Researcher: The target is a YolD-like family protein from Paenibacillus, possibly a single domain of it: MLTPTAKANIEHMAEWDQVTVGGYVVGENIRFEVNRTDKIFTVKMFDRLVLLNEDSFLTAAEVIKYIDRS

The starting binder is a nanobody: QVQLQESGGGVVGPGGSLRLACAFSGREFSIIKMAWFRQTPGEERDFVAAIRGRGGSTSYGDFVEGRFTITRDNAKNTVNLQMNFLKPEDTADYYCAAQIQTGEYRRRPYWGQGTQVTVSS

This is the structural model for those sequences.
Amino acid sequence: MLTPTAKANIEHMAEWDQVTVGGYVVGENIRFEVNRTDKIFTVKMFDRLVLLNEDSFLTAAEVIKYIDRS
Amino acid sequence: QVQLQESGGGVVGPGGSLRLACAFSGREFSIIKMAWFRQTPGEERDFVAAIRGRGGSTSYGDFVEGRFTITRDNAKNTVNLQMNFLKPEDTADYYCAAQIQTGEYRRRPYWGQGTQVTVSS
Repeated sequence: MLTPTAKANIEHMAEWDQVTVGGYVVGENIRFEVNRTDKIFTVKMFDRLVLLNEDSFLTAAEVIKYIDRS
Repeated sequence: QVQLQESGGGVVGPGGSLRLACAFSGREFSIIKMAWFRQTPGEERDFVAAIRGRGGSTSYGDFVEGRFTITRDNAKNTVNLQMNFLKPEDTADYYCAAQIQTGEYRRRPYWGQGTQVTVSS
């Protein structure tokens, strides 16, 4: 799920960027939407269209760790 | 090609009101997330308000405290910010932004040139 490209995209997020991780192919149901607003990262975890979890983090590293453990 | 043009800034007394407008030129306005940010010299931009495309759900920065309202008009390709009960600390350049897809799994802001709001007593 966390490709080198996805990690780089998260690490380089600027204000009001959005990055999507996962859901790249048919049958990959879990995806994450990462939004950066006011220097805070908000991460939403979806199973298809259903929101499973939403958390906020101060750093890209925390976001990557959260997605990697999920 | 995306272009944004803000208008409606000016000088107002404390407690006053202003209505900002942002004209969008580009494709597919109705599905594009739009926002207002503000900036004072030497500081980073602060989030003010955002509005999604279809459905039009909104969000606001904490400092707004119910005083501002963001709206969109998809027929005119515009976003507005109604600002009420203005305070001196609301003095800033106000920037319109459009969140545009720039890669398979990335969206990034395109920024307008800004419009100055000055609240002085």

Both chains are numbered sequentially, with no antibody numbering scheme. How does the nanobody sit?

Modeller: All structures and effects on binding here are a model's predictions, presumably reasonable but not measured. The binder's CDR3 runs along a target strand, with Y105 and R107 making backbone hydrogen bonds to the target's T20 and Q18. Binder R108 forms a salt bridge with target D17, and binder K33, A35, F37, A97, Q99 and P109 surround target W16. In the framework, E44 pairs with target K39, and F47 meets target T37 and D38.

Researcher: That design is our first template. What do R106Y and R108L do?

Modeller: They are predicted to destabilize the complex greatly, so the template stays. R106 lay against target N9 and R108 paired with target D17, but the variant has no reliable placement. Leucine cannot form that salt bridge, a plausible cause, though the tyrosine may contribute.

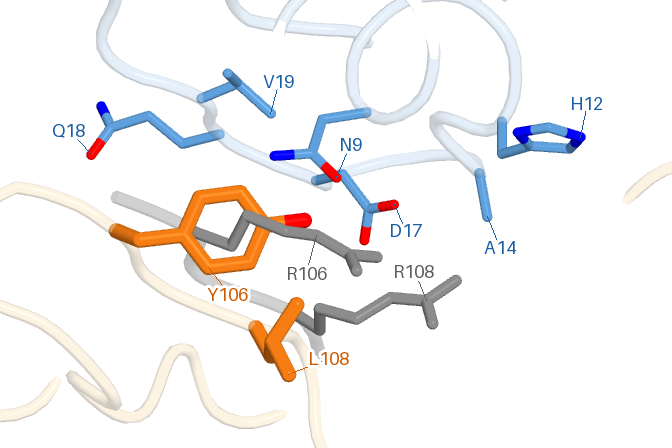
R106Y and R108L near target N9 and D17, with old side chains gray, new ones orange and target residues blue. Throughout, dashed lines are the polar contacts of just the one model drawn; the text goes by what most predictions agree on, which may be fewer bonds.

Researcher: How about Y105R with R107Q?

Modeller: That pair comes out behind in the prediction and is dropped. Both positions keep their backbone bonds. R105 still touches target T20 and Y24 and adds hydrogen bonds to the backbone of G22 and G23. However, Q107 lacks arginine's additional hydrogen bond to target Q18, and binder F47 loses its bond to target D38. The losses may outweigh the gains.

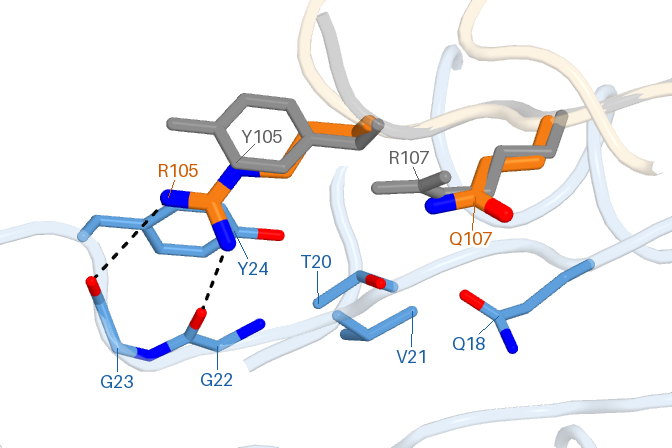
Y105R and R107Q with target Q18, T20, G22, G23 and Y24.

Researcher: And A97G with Y105D?

Modeller: The calculation disfavors them, leaving the template as it is. Without alanine's methyl group, G97 only grazes target W16. D105 still bonds to target T20 but no longer reaches Y24. Thinner packing at either site could be responsible, even though binder R106 gains contact with target V19.

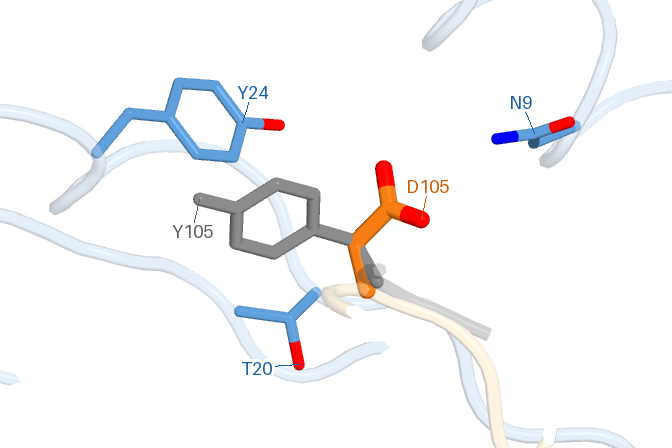
Y105D with target N9, T20 and Y24.

Researcher: What does R106L do alone?

Modeller: It is predicted to improve binding, and this becomes the template. Arginine rested against target N9, whereas leucine just brushes N9, Q18 and V19. Those contacts don't explain the gain. Perhaps a smaller, neutral residue is easier to accommodate than a charge with no partner.

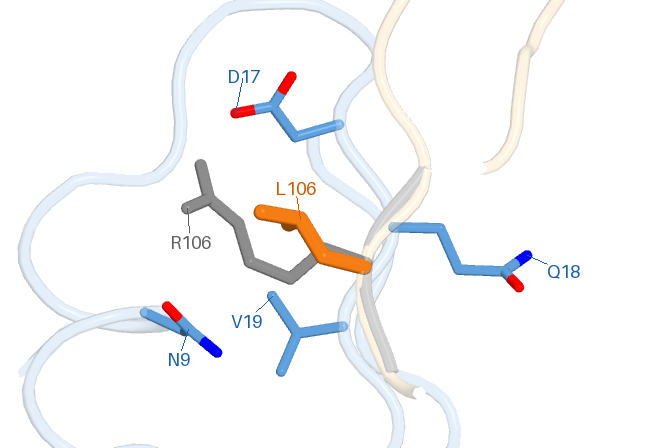
R106L with target N9, D17, Q18 and V19.

Researcher: What happens with L106R and P109K?

Modeller: They come out far behind in the prediction, and we keep the template. The model cannot settle on an arrangement, so neither L106's light contacts nor P109's contact with target W16 has a counterpart to inspect. This variant is simply the starting design plus P109K, which implicates the lysine. A long, charged side chain probably fits poorly beside the tryptophan.

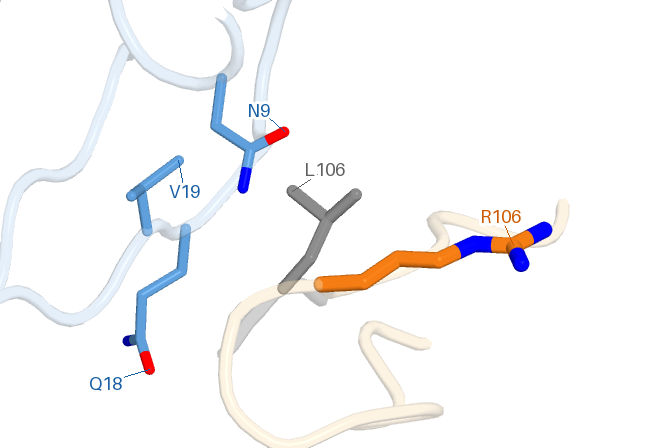
L106R near target N9, Q18 and V19, with the variant laid onto the earlier design's pose.

Researcher: What about Q99E?

Modeller: This mutation is predicted to impair binding severely and is set aside. Q99 lies against target W16 and hydrogen-bonds to its backbone, while the variant cannot be placed with confidence. Glutamate has nearly the same shape but lacks the amide's hydrogen donor, and it would bring a negative charge near target D17. Either could explain the result.

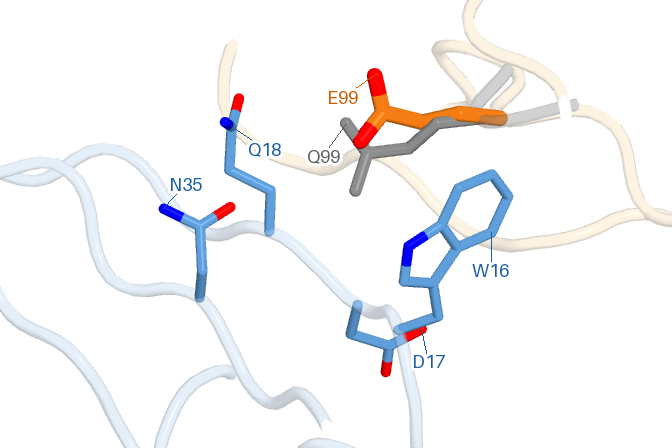
Q99E with target W16, D17, Q18 and N35.

Researcher: How do R108N and P109H fare?

Modeller: They are strongly disfavored by the calculation, so nothing carries forward. R108 paired with target D17 and P109 touched W16, but now no dependable complex emerges. Asparagine is short and neutral, and histidine may crowd the tryptophan. This trial cannot separate the two effects.

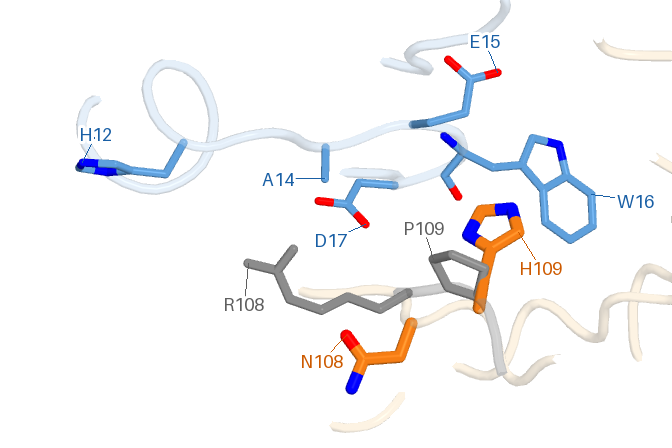
P109H and R108N near target W16 and D17, with the variant laid onto the earlier design's pose.

Researcher: And R107K with R108Y?

Modeller: The prediction puts them far behind, and the template holds. The arginines engaged target Q18 and D17, whereas the variant's position is uncertain. Lysine preserves the charge at 107, but tyrosine removes it at 108, so I suspect the missing salt bridge.

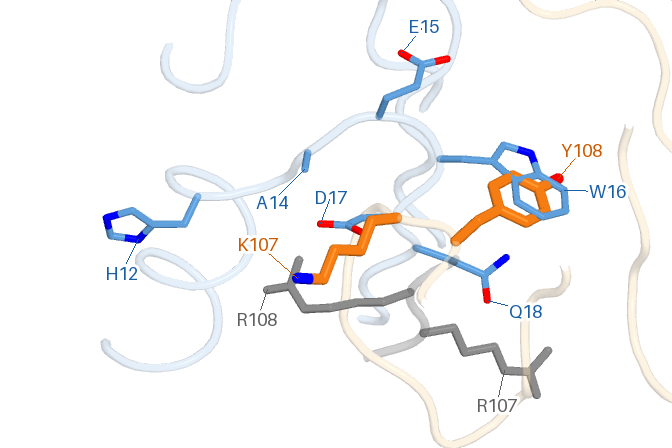
R107K and R108Y near target D17 and Q18, with the variant laid onto the earlier design's pose.

Researcher: What comes of A97R with R107Y?

Modeller: They are predicted to destabilize the complex badly and are not kept. A97 touched target W16 and R107 ran along Q18, but the variant yields no trustworthy structure of the pair. Arginine may be too large for the alanine's space, although the tyrosine could also be at fault.

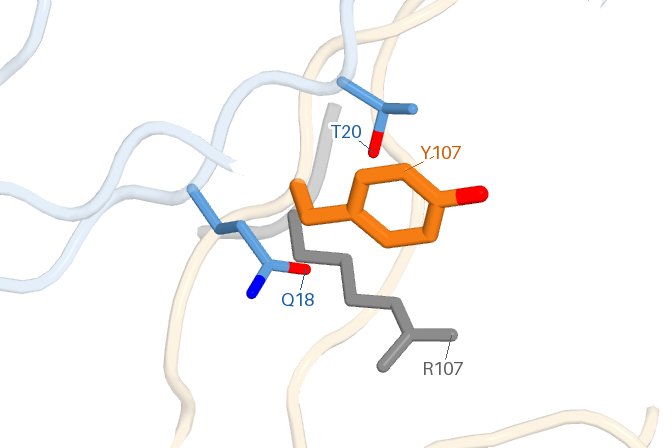
R107Y with target Q18 and T20.

Researcher: What do L106T and R108K do?

Modeller: The prediction is essentially unchanged, and so is the template. T106 sits against target N9, which leucine only brushed, and K108 keeps the salt bridge to target D17. That supports the idea that 108 needs a positive charge more than arginine specifically.

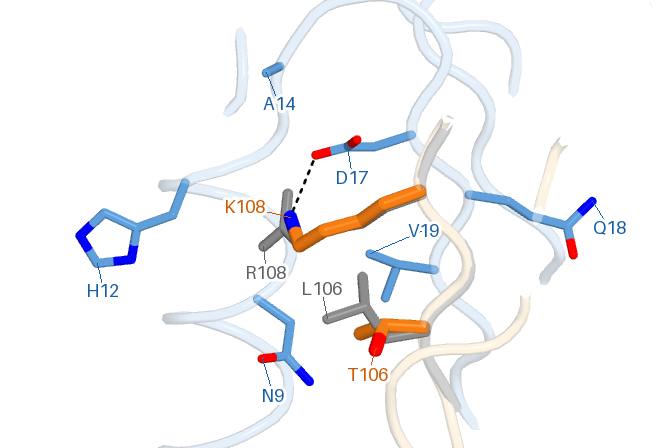
L106T and R108K with target N9, H12, D17 and Q18.

Researcher: What about R107S?

Modeller: The calculation disfavors it heavily, so it is discarded. Arginine both bonded to target Q18 through its backbone and lay along it, while the serine variant finds no convincing placement. Serine could make the same backbone bond, so side-chain length or charge probably matters too.

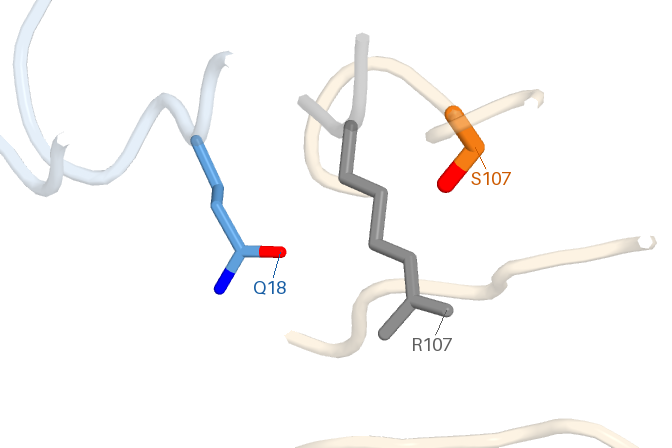
R107S beside target Q18, with the variant laid onto the earlier design's pose.

Researcher: And R107K alone?

Modeller: It comes out about level in the prediction, and the template stays. Lysine reproduces both the backbone bond and the packing with target Q18, so either long, positive side chain seems to serve. This also points to R108Y as the trouble in their earlier pairing.

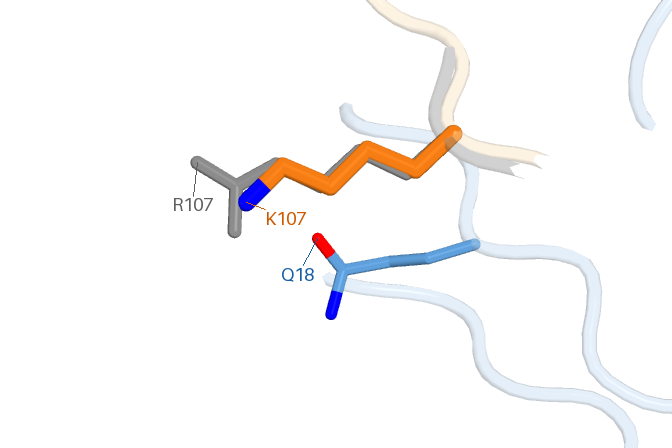
R107K beside target Q18.

Researcher: What if R107K is combined with P109A?

Modeller: The pair is favored by the calculation and forms the new template. K107 keeps its contacts with target Q18. A109 still touches target W16 and adds a backbone hydrogen bond to D17, plausibly because alanine has the backbone NH that proline lacks. Binder R108 packs less against D17 but bonds to the backbone of target H12, binder W111 meets target E15, and binder R52 no longer sits close to the like-charged target K44. Since R107K alone was neutral, P109A probably supplies the gain.

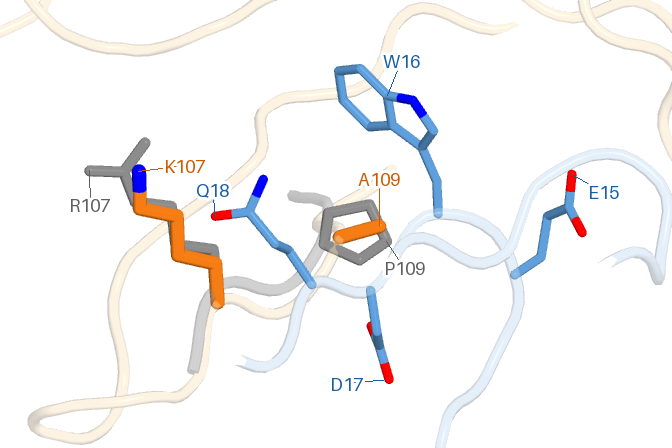
R107K and P109A with target E15, W16, D17 and Q18.

Researcher: How about K33E with Y105G?

Modeller: Together they are predicted to stabilize the complex, and both enter the template. E33 touches target W16, as lysine did. G105 gives up tyrosine's packing on target T20 and Y24 but keeps the backbone bond to T20. Binder E104 now rests against Y24, and L106 against target N9. Glycine may let the loop settle, or the charge reversal may help, but neither mutation is isolated.

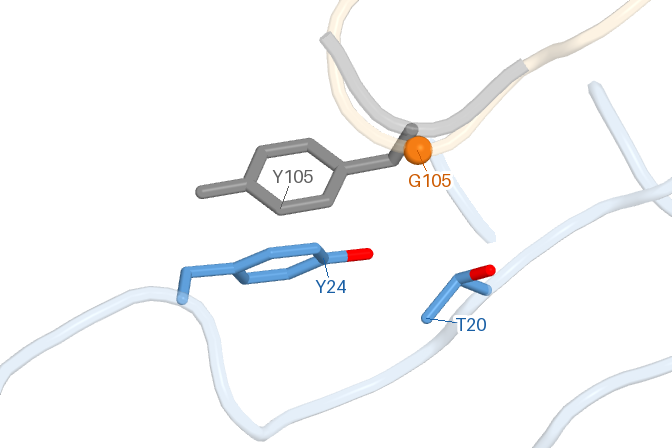
Y105G with target T20 and Y24.

Researcher: What follows from G105P with K107R?

Modeller: They are predicted to impair binding sharply, so the template stands. The backbone bonds to target T20 and Q18 survive, but binder L106 loses contact with target N9, and binder W111 with target W16. Arginine and lysine looked interchangeable at 107 earlier, so proline's rigid backbone is the likelier cause.

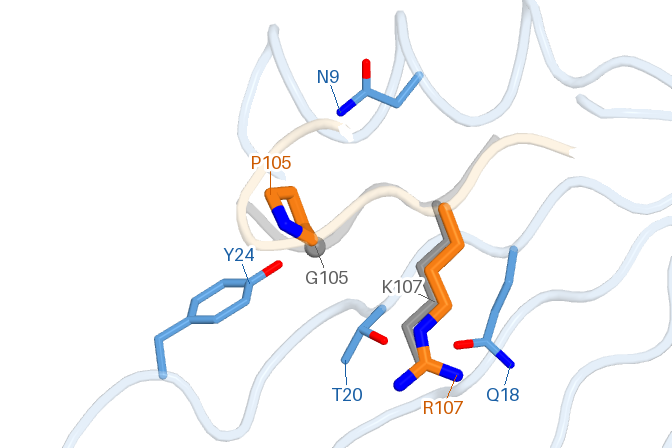
G105P and K107R with target N9, Q18, T20 and Y24.

Researcher: What does E104F do?

Modeller: It makes little difference to the prediction and is not adopted. Phenylalanine lies against target Y24 just as glutamate did. An aromatic partner for that tyrosine apparently offers no advantage.

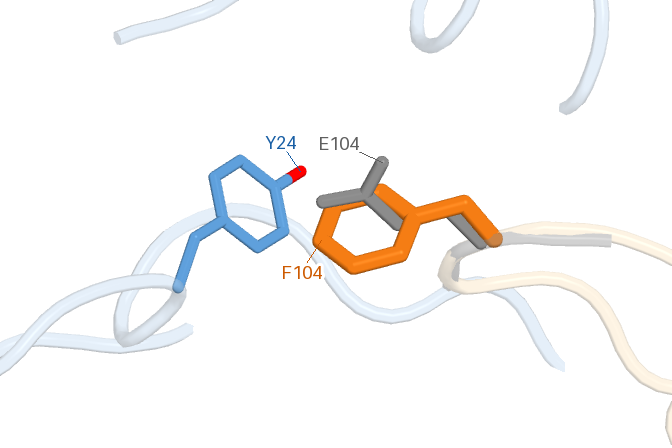
E104F beside target Y24.

Researcher: And A35S with L106R?

Modeller: They fall far behind in the prediction, and the template is retained. S35 still touches target W16, and R106 adds a hydrogen bond to leucine's contact with target N9, but binder E44 loses its salt bridge to target K39. Arginine already fared worse than leucine at 106, and a hydroxyl may suit the tryptophan's surroundings poorly, so both could contribute.

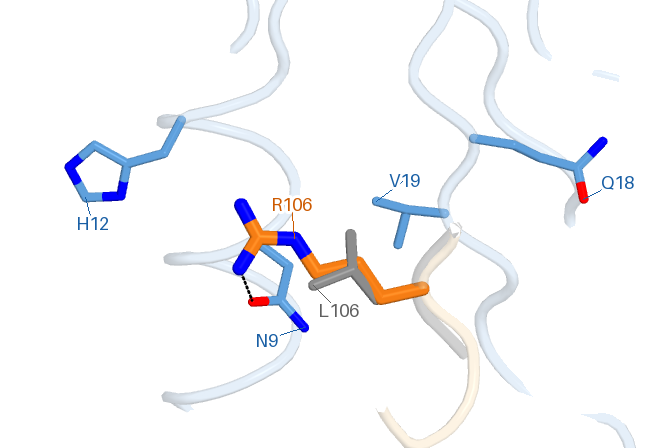
L106R with target N9, H12, Q18 and V19.

Researcher: Which design is best overall?

Modeller: The one carrying K33E, Y105G, R106L, R107K and P109A, which comes out far ahead of the start and has a confidently modelled interface: QVQLQESGGGVVGPGGSLRLACAFSGREFSIIEMAWFRQTPGEERDFVAAIRGRGGSTSYGDFVEGRFTITRDNAKNTVNLQMNFLKPEDTADYYCAAQIQTGEGLKRAYWGQGTQVTVSS

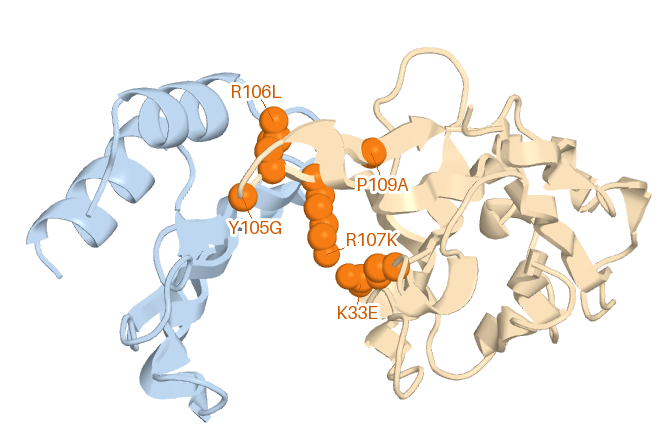
The whole final complex, with the target pale blue, the binder pale orange and side chains that differ from the start as orange spheres.

Researcher: So what does this target want from a binder?

Modeller: The predictions favor a snug pocket for target W16 and a CDR3 paired with the strand through D17, Q18 and T20. Around W16, they favor alanine at binder positions 35, 97 and 109 and glutamine at 99, alongside E33, F37 and W111. The evidence is most direct for 99 and 109.

Along the strand, they favor arginine or lysine at 108 for target D17, and either of those at 107 for Q18. Leucine, or perhaps threonine, suits 106. Glycine can serve at 105, and 104 accepts glutamate or phenylalanine. Binder E44 and F47 maintain the framework's contacts with target T37, D38 and K39, though neither was varied.

The calculations argue against glutamate at 99, serine at 107, lysine at 109 and arginine at 106. From paired mutations, they also suggest avoiding a neutral residue at 108, proline at 105 and added bulk around target W16.